# Binder design review: SMI1/KNR4 family protein

The target is an SMI1/KNR4 family protein from Bacteroidales.

Target sequence: MESNINISSCKYEEFTGLKLQGSNWELNLRLSKEDIQTLHKGIKEADWSERKSIKAGATCLSVPIYWNYEEKNNIVCIILGEDDECWDVGFVISFSDFERIITTLIE

Starting minibinder sequence: GVEAFRDAVAKLRIPLEAYRRLEPFLEAMRRQGRVEFYAERVSPDTVAVYIKTDPYDAEAVRELNRGEVVRVEAAPGVKFQARR

The predicted pose of the binder on its target:
Amino acid sequence: MESNINISSCKYEEFTGLKLQGSNWELNLRLSKEDIQTLHKGIKEADWSERKSIKAGATCLSVPIYWNYEEKNNIVCIILGEDDECWDVGFVISFSDFERIITTLIE
Amino acid sequence: GVEAFRDAVAKLRIPLEAYRRLEPFLEAMRRQGRVEFYAERVSPDTVAVYIKTDPYDAEAVRELNRGEVVRVEAAPGVKFQARR
Repeated sequence: MESNINISSCKYEEFTGLKLQGSNWELNLRLSKEDIQTLHKGIKEADWSERKSIKAGATCLSVPIYWNYEEKNNIVCIILGEDDECWDVGFVISFSDFERIITTLIE
Repeated sequence: GVEAFRDAVAKLRIPLEAYRRLEPFLEAMRRQGRVEFYAERVSPDTVAVYIKTDPYDAEAVRELNRGEVVRVEAAPGVKFQARR
């Protein structure tokens, strides 16, 4: 698990660019206002026990992004792929870093 | 080269031995049309890897994943899911 990731964002007309940096990795995502609301609502309304992932955001090539919560270890896996079962690459962050991402996005 | 990957979705900086274990998975994914990647050695023991994910057919990916699926941690907090 990666901790204390670097989080930065830049707002554009059609989307917010989100850059996440761990010690050995960097991930670049695009989120619409609707995607941000979906993530913000998801963390507040906590439907994690029934459904473990939230679809929000995409890469610059329109590959969808899923945010998968693992309650046992209190981590979030950011998944690049068509869904939480058909994915190629995942990035694991702490739940506290996930909260920091949400705070950054809604500012 | 690296210039073609300025807009990479993900960038890794990992030990050479970790890259040697990861490369077959990246090549398999490239052959399946799921990723493009570029790797270069940036020091005697470190490899930089730049990854672009391409749009792909979810049904085709599920069919590929019905065999044995291996989950590999390429660096702290970075996972890959690939068929062996």

All structures and binding outcomes here are predicted by a model, not measured.

## 1. Tryptophan in place of Ala10

Ala10 sits in the binder's first strand, with no contacts to assign because the starting design has no reliable placement on the target. Tryptophan here likely makes the binder looser than the start, which remains the running best. The mutant's placement is also uncertain, so contacts cannot explain the loss.

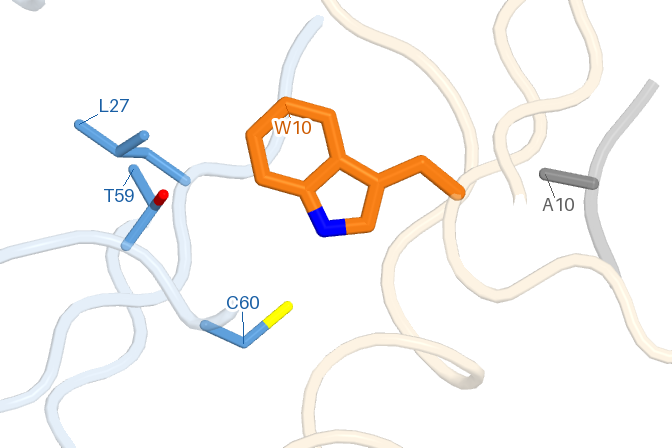
Tryptophan (orange) in place of Ala10 (gray), with the old binder overlaid on the new pose and target Leu27, Thr59 and Cys60 in blue. The close-ups each come from a single predicted structure, whose polar contacts are dashed; the description keeps to bonds found in a majority of the models.

## 2. Serine in place of Leu12

Binder Leu12, also in the first strand, has no known partner yet. Serine here makes predicted binding weaker. The complex stays unresolved, though giving up a hydrophobic side chain may cost useful packing.

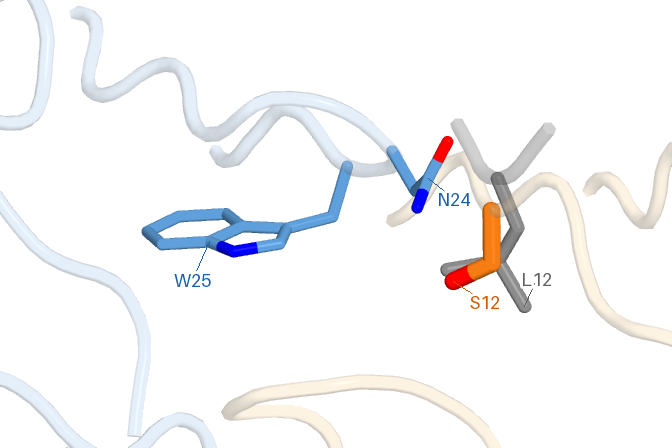
Serine in place of Leu12, with target Asn24 and Trp25.

## 3. Histidine in place of Met29

Met29 lies in the binder's first helix, its contacts likewise undefined. Histidine, when placed in the running best, unfavorably shifts modelled binding. No dependable pose emerges to show why, but a polar ring may be a poor substitute for a flexible nonpolar chain.

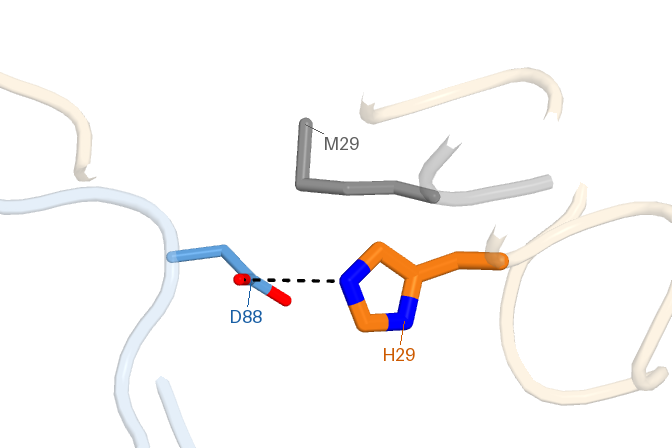
Histidine in place of Met29, with target Asp88.

## 4. Arginine in place of Ala10

This swap puts a long, positively charged side chain at binder Ala10, whose partners are still unknown. The model suggests that arginine leaves affinity lower than before. The mutant does not dock convincingly either, so the cause stays open.

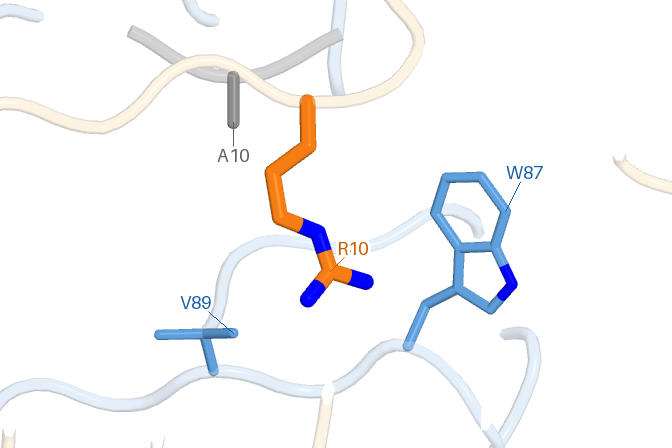
Arginine in place of Ala10, with the old binder overlaid on the new pose and target Trp87 and Val89 shown.

## 5. Valine in place of Ala10

Binder Ala10, still without assignable contacts, now takes a small branched side chain. The resulting mutant is predicted to bind far more tightly than the running best, and replaces it.

The binder now has a well-defined pose, with Val10 against target Phe91. Valine favors strand geometry and adds modest hydrophobic bulk, so it may steady the strand and fill a space unsuited to tryptophan or arginine.

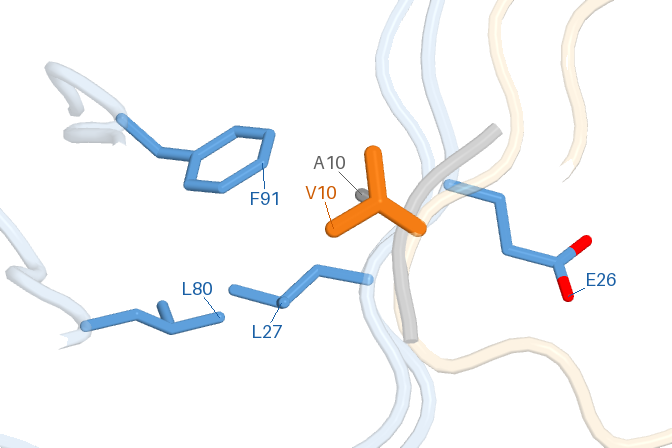
Valine in place of Ala10, with target Glu26, Leu27, Leu80 and Phe91.

## 6. Arginine in place of Val9

Val9, in a binder loop, shares a backbone hydrogen bond with target Asn28 and rests against Thr59. Arginine here likely makes the binder looser than the running best.

Arg9 keeps that bond and touches target Asn28, Thr59 and Cys60, while binder Ala8 loses its backbone hydrogen bond to Asn28. Despite the wider contact, the bulk or charge may fit poorly here.

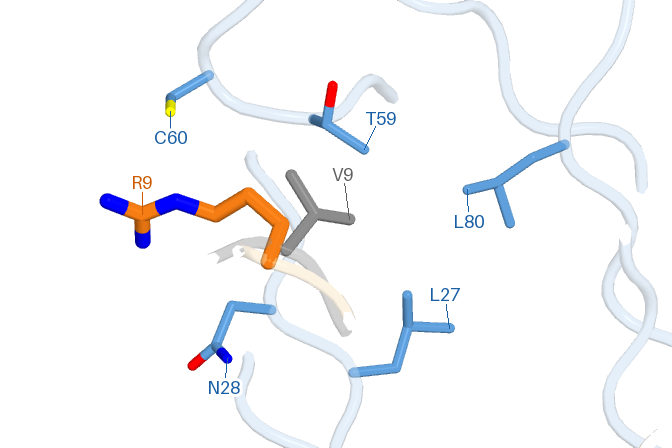
Arginine in place of Val9, with target Asn28, Thr59 and Cys60.

## 7. Phenylalanine in place of Tyr56

Binder loop residue Tyr56 leans on target Glu82 and hydrogen-bonds to its backbone. Phenylalanine, which lacks the hydroxyl, makes computed binding weaker. The ring contacts target Gly81, Glu82 and Cys86, but the hydrogen bond is gone, which suggests that it is worth more than the added packing.

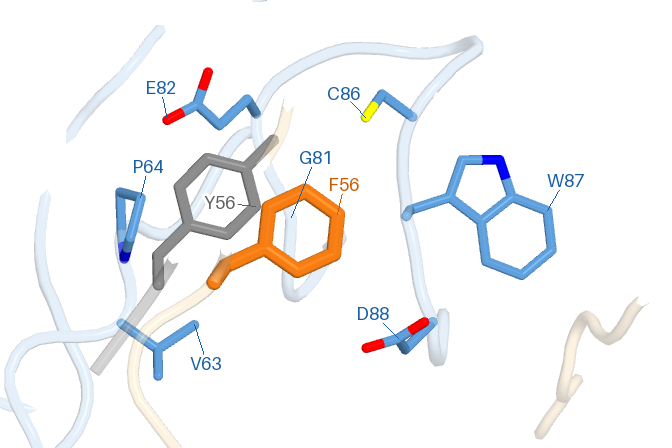
Phenylalanine in place of Tyr56, with target Gly81, Glu82 and Cys86.

## 8. Isoleucine in place of Thr53

Thr53, in the binder's third strand, touches target Val63. Isoleucine, when placed in the running best, leaves predicted binding about where it was, and threonine stays. Ile53 reaches target Leu80 as well as Val63, but either branched side chain appears sufficient.

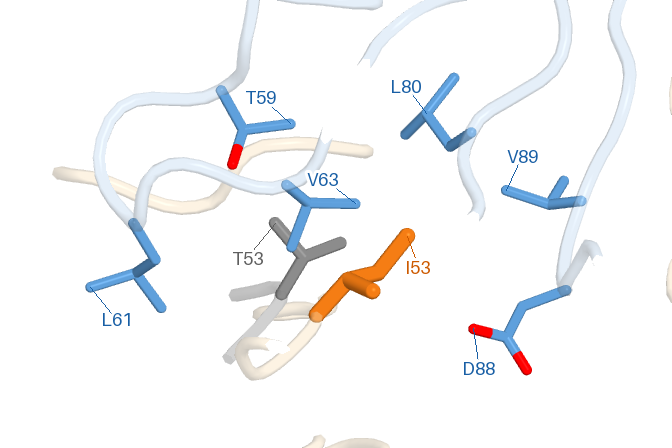
Isoleucine in place of Thr53, with target Val63 and Leu80.

## 9. Phenylalanine in place of Asp54

Asp54, in a binder loop, only grazes target Leu61 and Val63. The model suggests that phenylalanine leaves affinity much higher than before, and the swap joins Val10 in the running best.

Phe54 settles against target Leu61. The likely benefit is that a nonpolar ring covers a hydrophobic surface, where a carboxylate is costly to pull away from water.

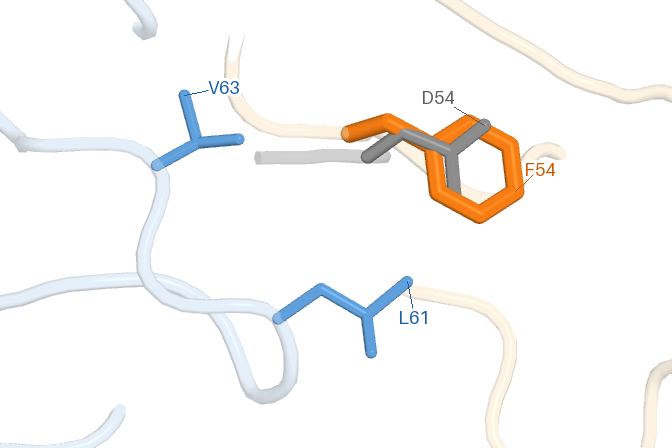
Phenylalanine in place of Asp54, with target Leu61 and Val63.

## 10. Tyrosine in place of Gln81

Gln81, in the binder's fifth strand, hydrogen-bonds to the backbone of target Glu85 and Trp87, lies against Trp87, and pairs backbone to backbone with Asp88. With tyrosine, the resulting binder is predicted to be about as tight as the running best, so glutamine stays.

Tyr81 retains the packing and backbone pairing but loses the other hydrogen bonds, while binder Arg34 gains one to the backbone of target Trp87. These changes may offset each other.

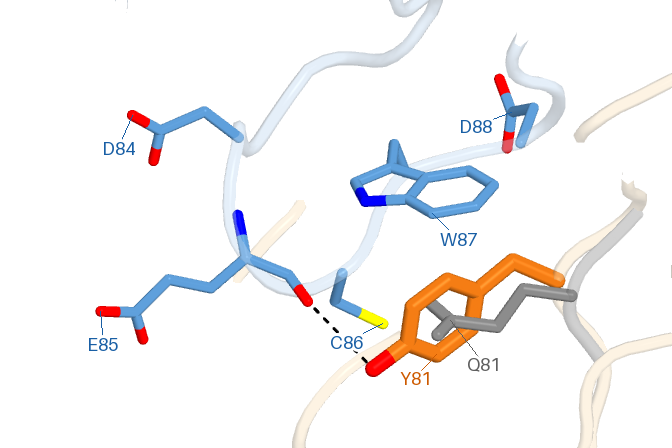
Tyrosine in place of Gln81, with target Glu85, Trp87 and Asp88.

## 11. Serine in place of Gly77

Binder loop residue Gly77 shares a backbone hydrogen bond with target Val92. Serine likely makes the binder neither appreciably tighter nor looser, and is not carried forward.

Ser77 keeps that bond, touches target Glu2 and Val92, and hydrogen-bonds to the Glu2 backbone. Contacts with a potentially mobile chain end may be worth little.

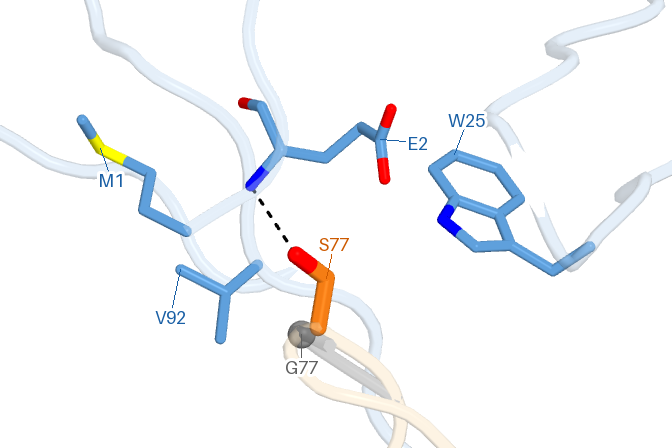
Serine in place of Gly77, with target Glu2 and Val92.

## 12. Phenylalanine in place of Gly77

Binder Gly77, paired through its backbone with target Val92, now takes an aromatic ring. Phenylalanine makes predicted binding weaker.

The pairing survives, the ring meets target Asn24 and Trp25, and binder Arg34 gains a hydrogen bond to the target's Trp87 backbone. However, binder Gln81 loses its own bond there, and binder Ala75 loses contact with Asn24. The ring may displace its neighbors in a way serine does not.

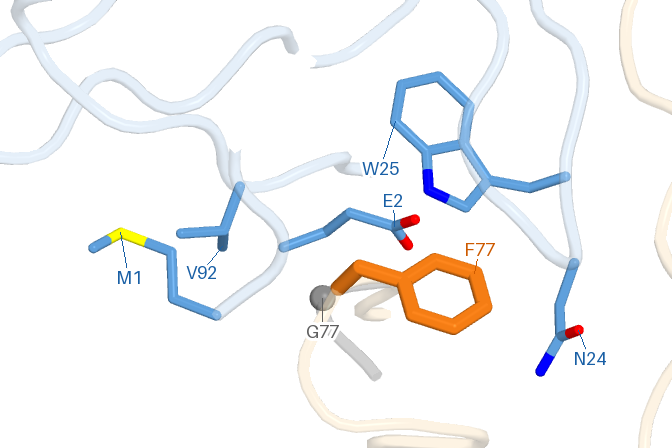
Phenylalanine in place of Gly77, with target Asn24, Trp25 and Val92.

## 13. Tyrosine in place of Phe54

Binder Phe54 rests on target Leu61. Tyrosine, when placed in the running best, leaves modelled binding essentially where it was, and phenylalanine stays. Tyr54 holds the same contact, and binder Arg62 gains one with target Cys86. The shared ring seems to matter, with the hydroxyl merely tolerated.

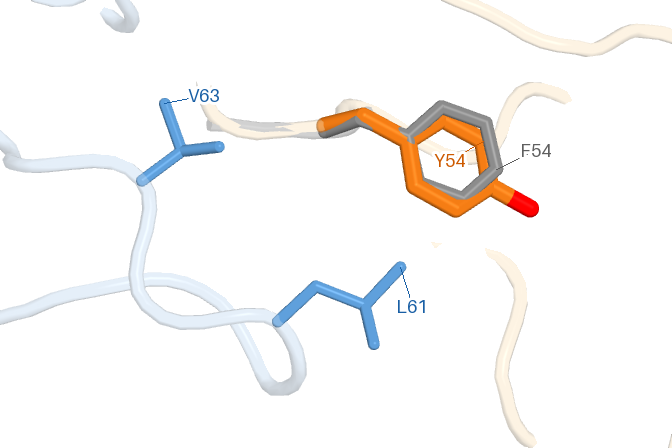
Tyrosine in place of Phe54, with target Leu61 and Val63.

## 14. Histidine in place of Arg34

Arg34, in a binder loop, lies against target Asp88 and forms a salt bridge with it. The model suggests that histidine leaves affinity roughly where it was, so arginine is retained. His34 touches and hydrogen-bonds to Asp88, which may compensate for the lost charge pair.

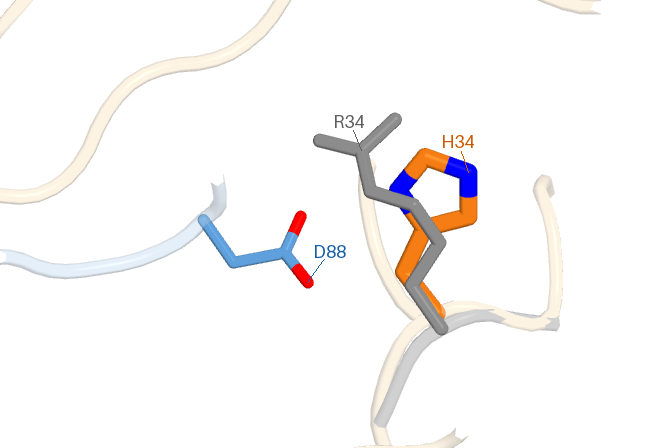
Histidine in place of Arg34, with target Asp88.

## 15. Alanine in place of Val9

This swap shortens binder Val9, which touches target Thr59 and pairs with the Asn28 backbone. The resulting mutant is predicted to be a tighter binder, and becomes the running best.

Ala9 keeps both interactions, so contacts do not explain the gain. Binder Ala8 loses its hydrogen bond to target Asn28, as it does with Arg9, so that loss alone is unlikely to explain arginine's result. A small side chain may simply sit more easily here.

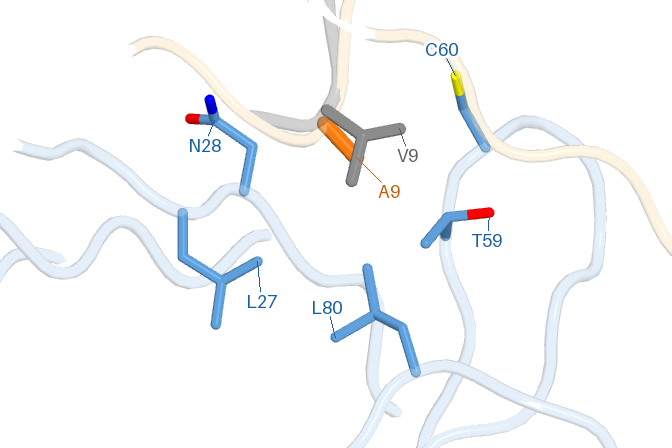
Alanine in place of Val9, with target Asn28 and Thr59.

## 16. Tryptophan in place of Asn65

Asn65, in the binder's second helix, makes only glancing contact with target Cys86. Tryptophan likely leaves the binder about as tight as the running best, and is not kept. Trp65 just brushes target Glu85, suggesting a position too peripheral to use the large ring.

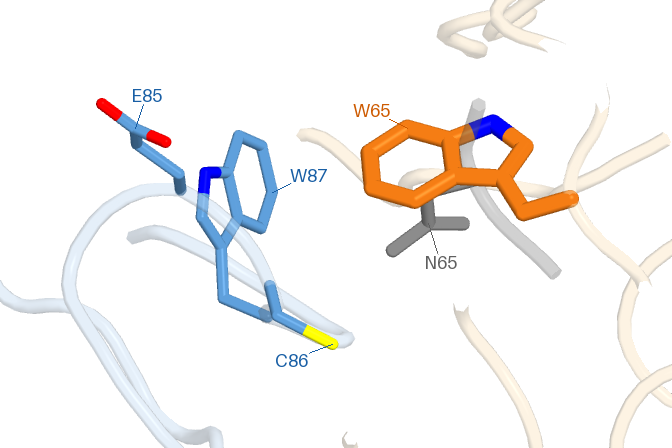
Tryptophan in place of Asn65, with target Glu85, Cys86 and Trp87.

## 17. Tyrosine in place of Asn65

Binder Asn65, at the fringe of target Cys86, takes a different aromatic side chain. Tyrosine makes computed binding little different, and asparagine stays. Tyr65 has no persistent contact with the target, again consistent with a site outside the main interface.

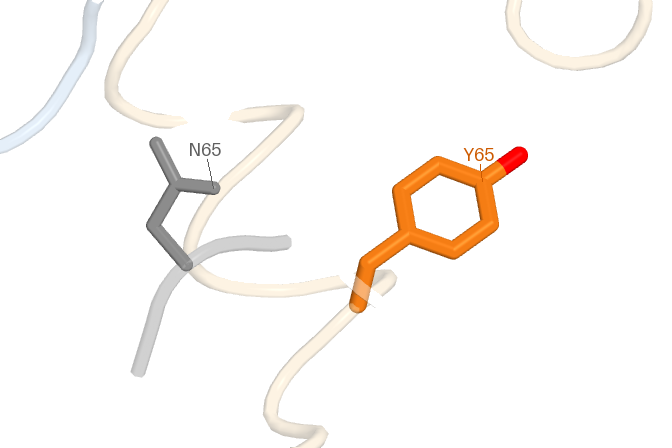
Tyrosine in place of Asn65, with the old binder overlaid on the new pose and no target residue near enough to draw.

## 18. Asparagine in place of Arg13

Arg13, in the binder's first strand, hydrogen-bonds through its backbone to target Asn24. Asparagine, when placed in the running best, unfavorably shifts predicted binding.

The bonding persists, so direct contacts offer no explanation. Asparagine's lower preference for strands, or the loss of positive charge facing an acidic target, may contribute.

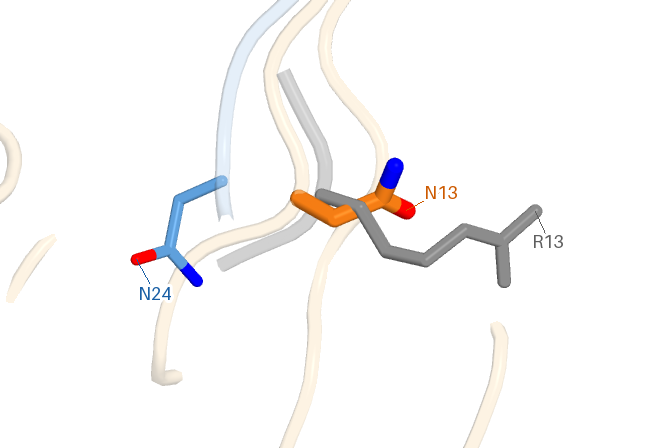
Asparagine in place of Arg13, with target Asn24.

## The best design and what the target wants

The best design overall is mutant 15, with alanine in place of Val9, valine in place of Ala10 and phenylalanine in place of Asp54. It is predicted to bind far better than the start, with a confidently modelled interface.

Final sequence: GVEAFRDAAVKLRIPLEAYRRLEPFLEAMRRQGRVEFYAERVSPDTVAVYIKTFPYDAEAVRELNRGEVVRVEAAPGVKFQARR

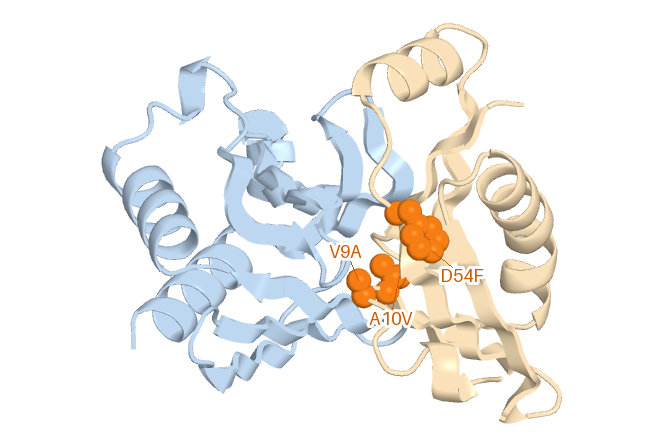
The final complex, with the target pale blue, the binder pale orange and the side chains that differ from the start as orange spheres.

The predictions favor a binder that pairs its backbone with two stretches of the target. Binder Ala9, Lys11 and Arg13 pair with target Asn28, Glu26 and Asn24, while binder Gly77, Lys79 and Gln81 pair with target Val92, Gly90 and Asp88.

The largest predicted gains come from hydrophobic side chains: a compact, branched valine at binder position 10 against target Phe91, and an aromatic ring at 54 against target Leu61. Binder Leu12, Val78 and Phe80 add packing across target Trp25, Phe91 and Val89. Binder Lys11, Arg34 and Arg62 form salt bridges with target Glu26, Asp88 and Asp83, though only Arg34 is varied, and histidine serves about as well.

Elsewhere in the binder, the predictions favor small residues at 9 and 77 and keeping Leu12, Arg13, Met29 and Tyr56, although each of those four is compared with only one alternative. They disfavor tryptophan or arginine at 10, arginine at 9, aspartate at 54 and phenylalanine at 77, and they give no reward for the larger side chains tried at 53, 65 and 81.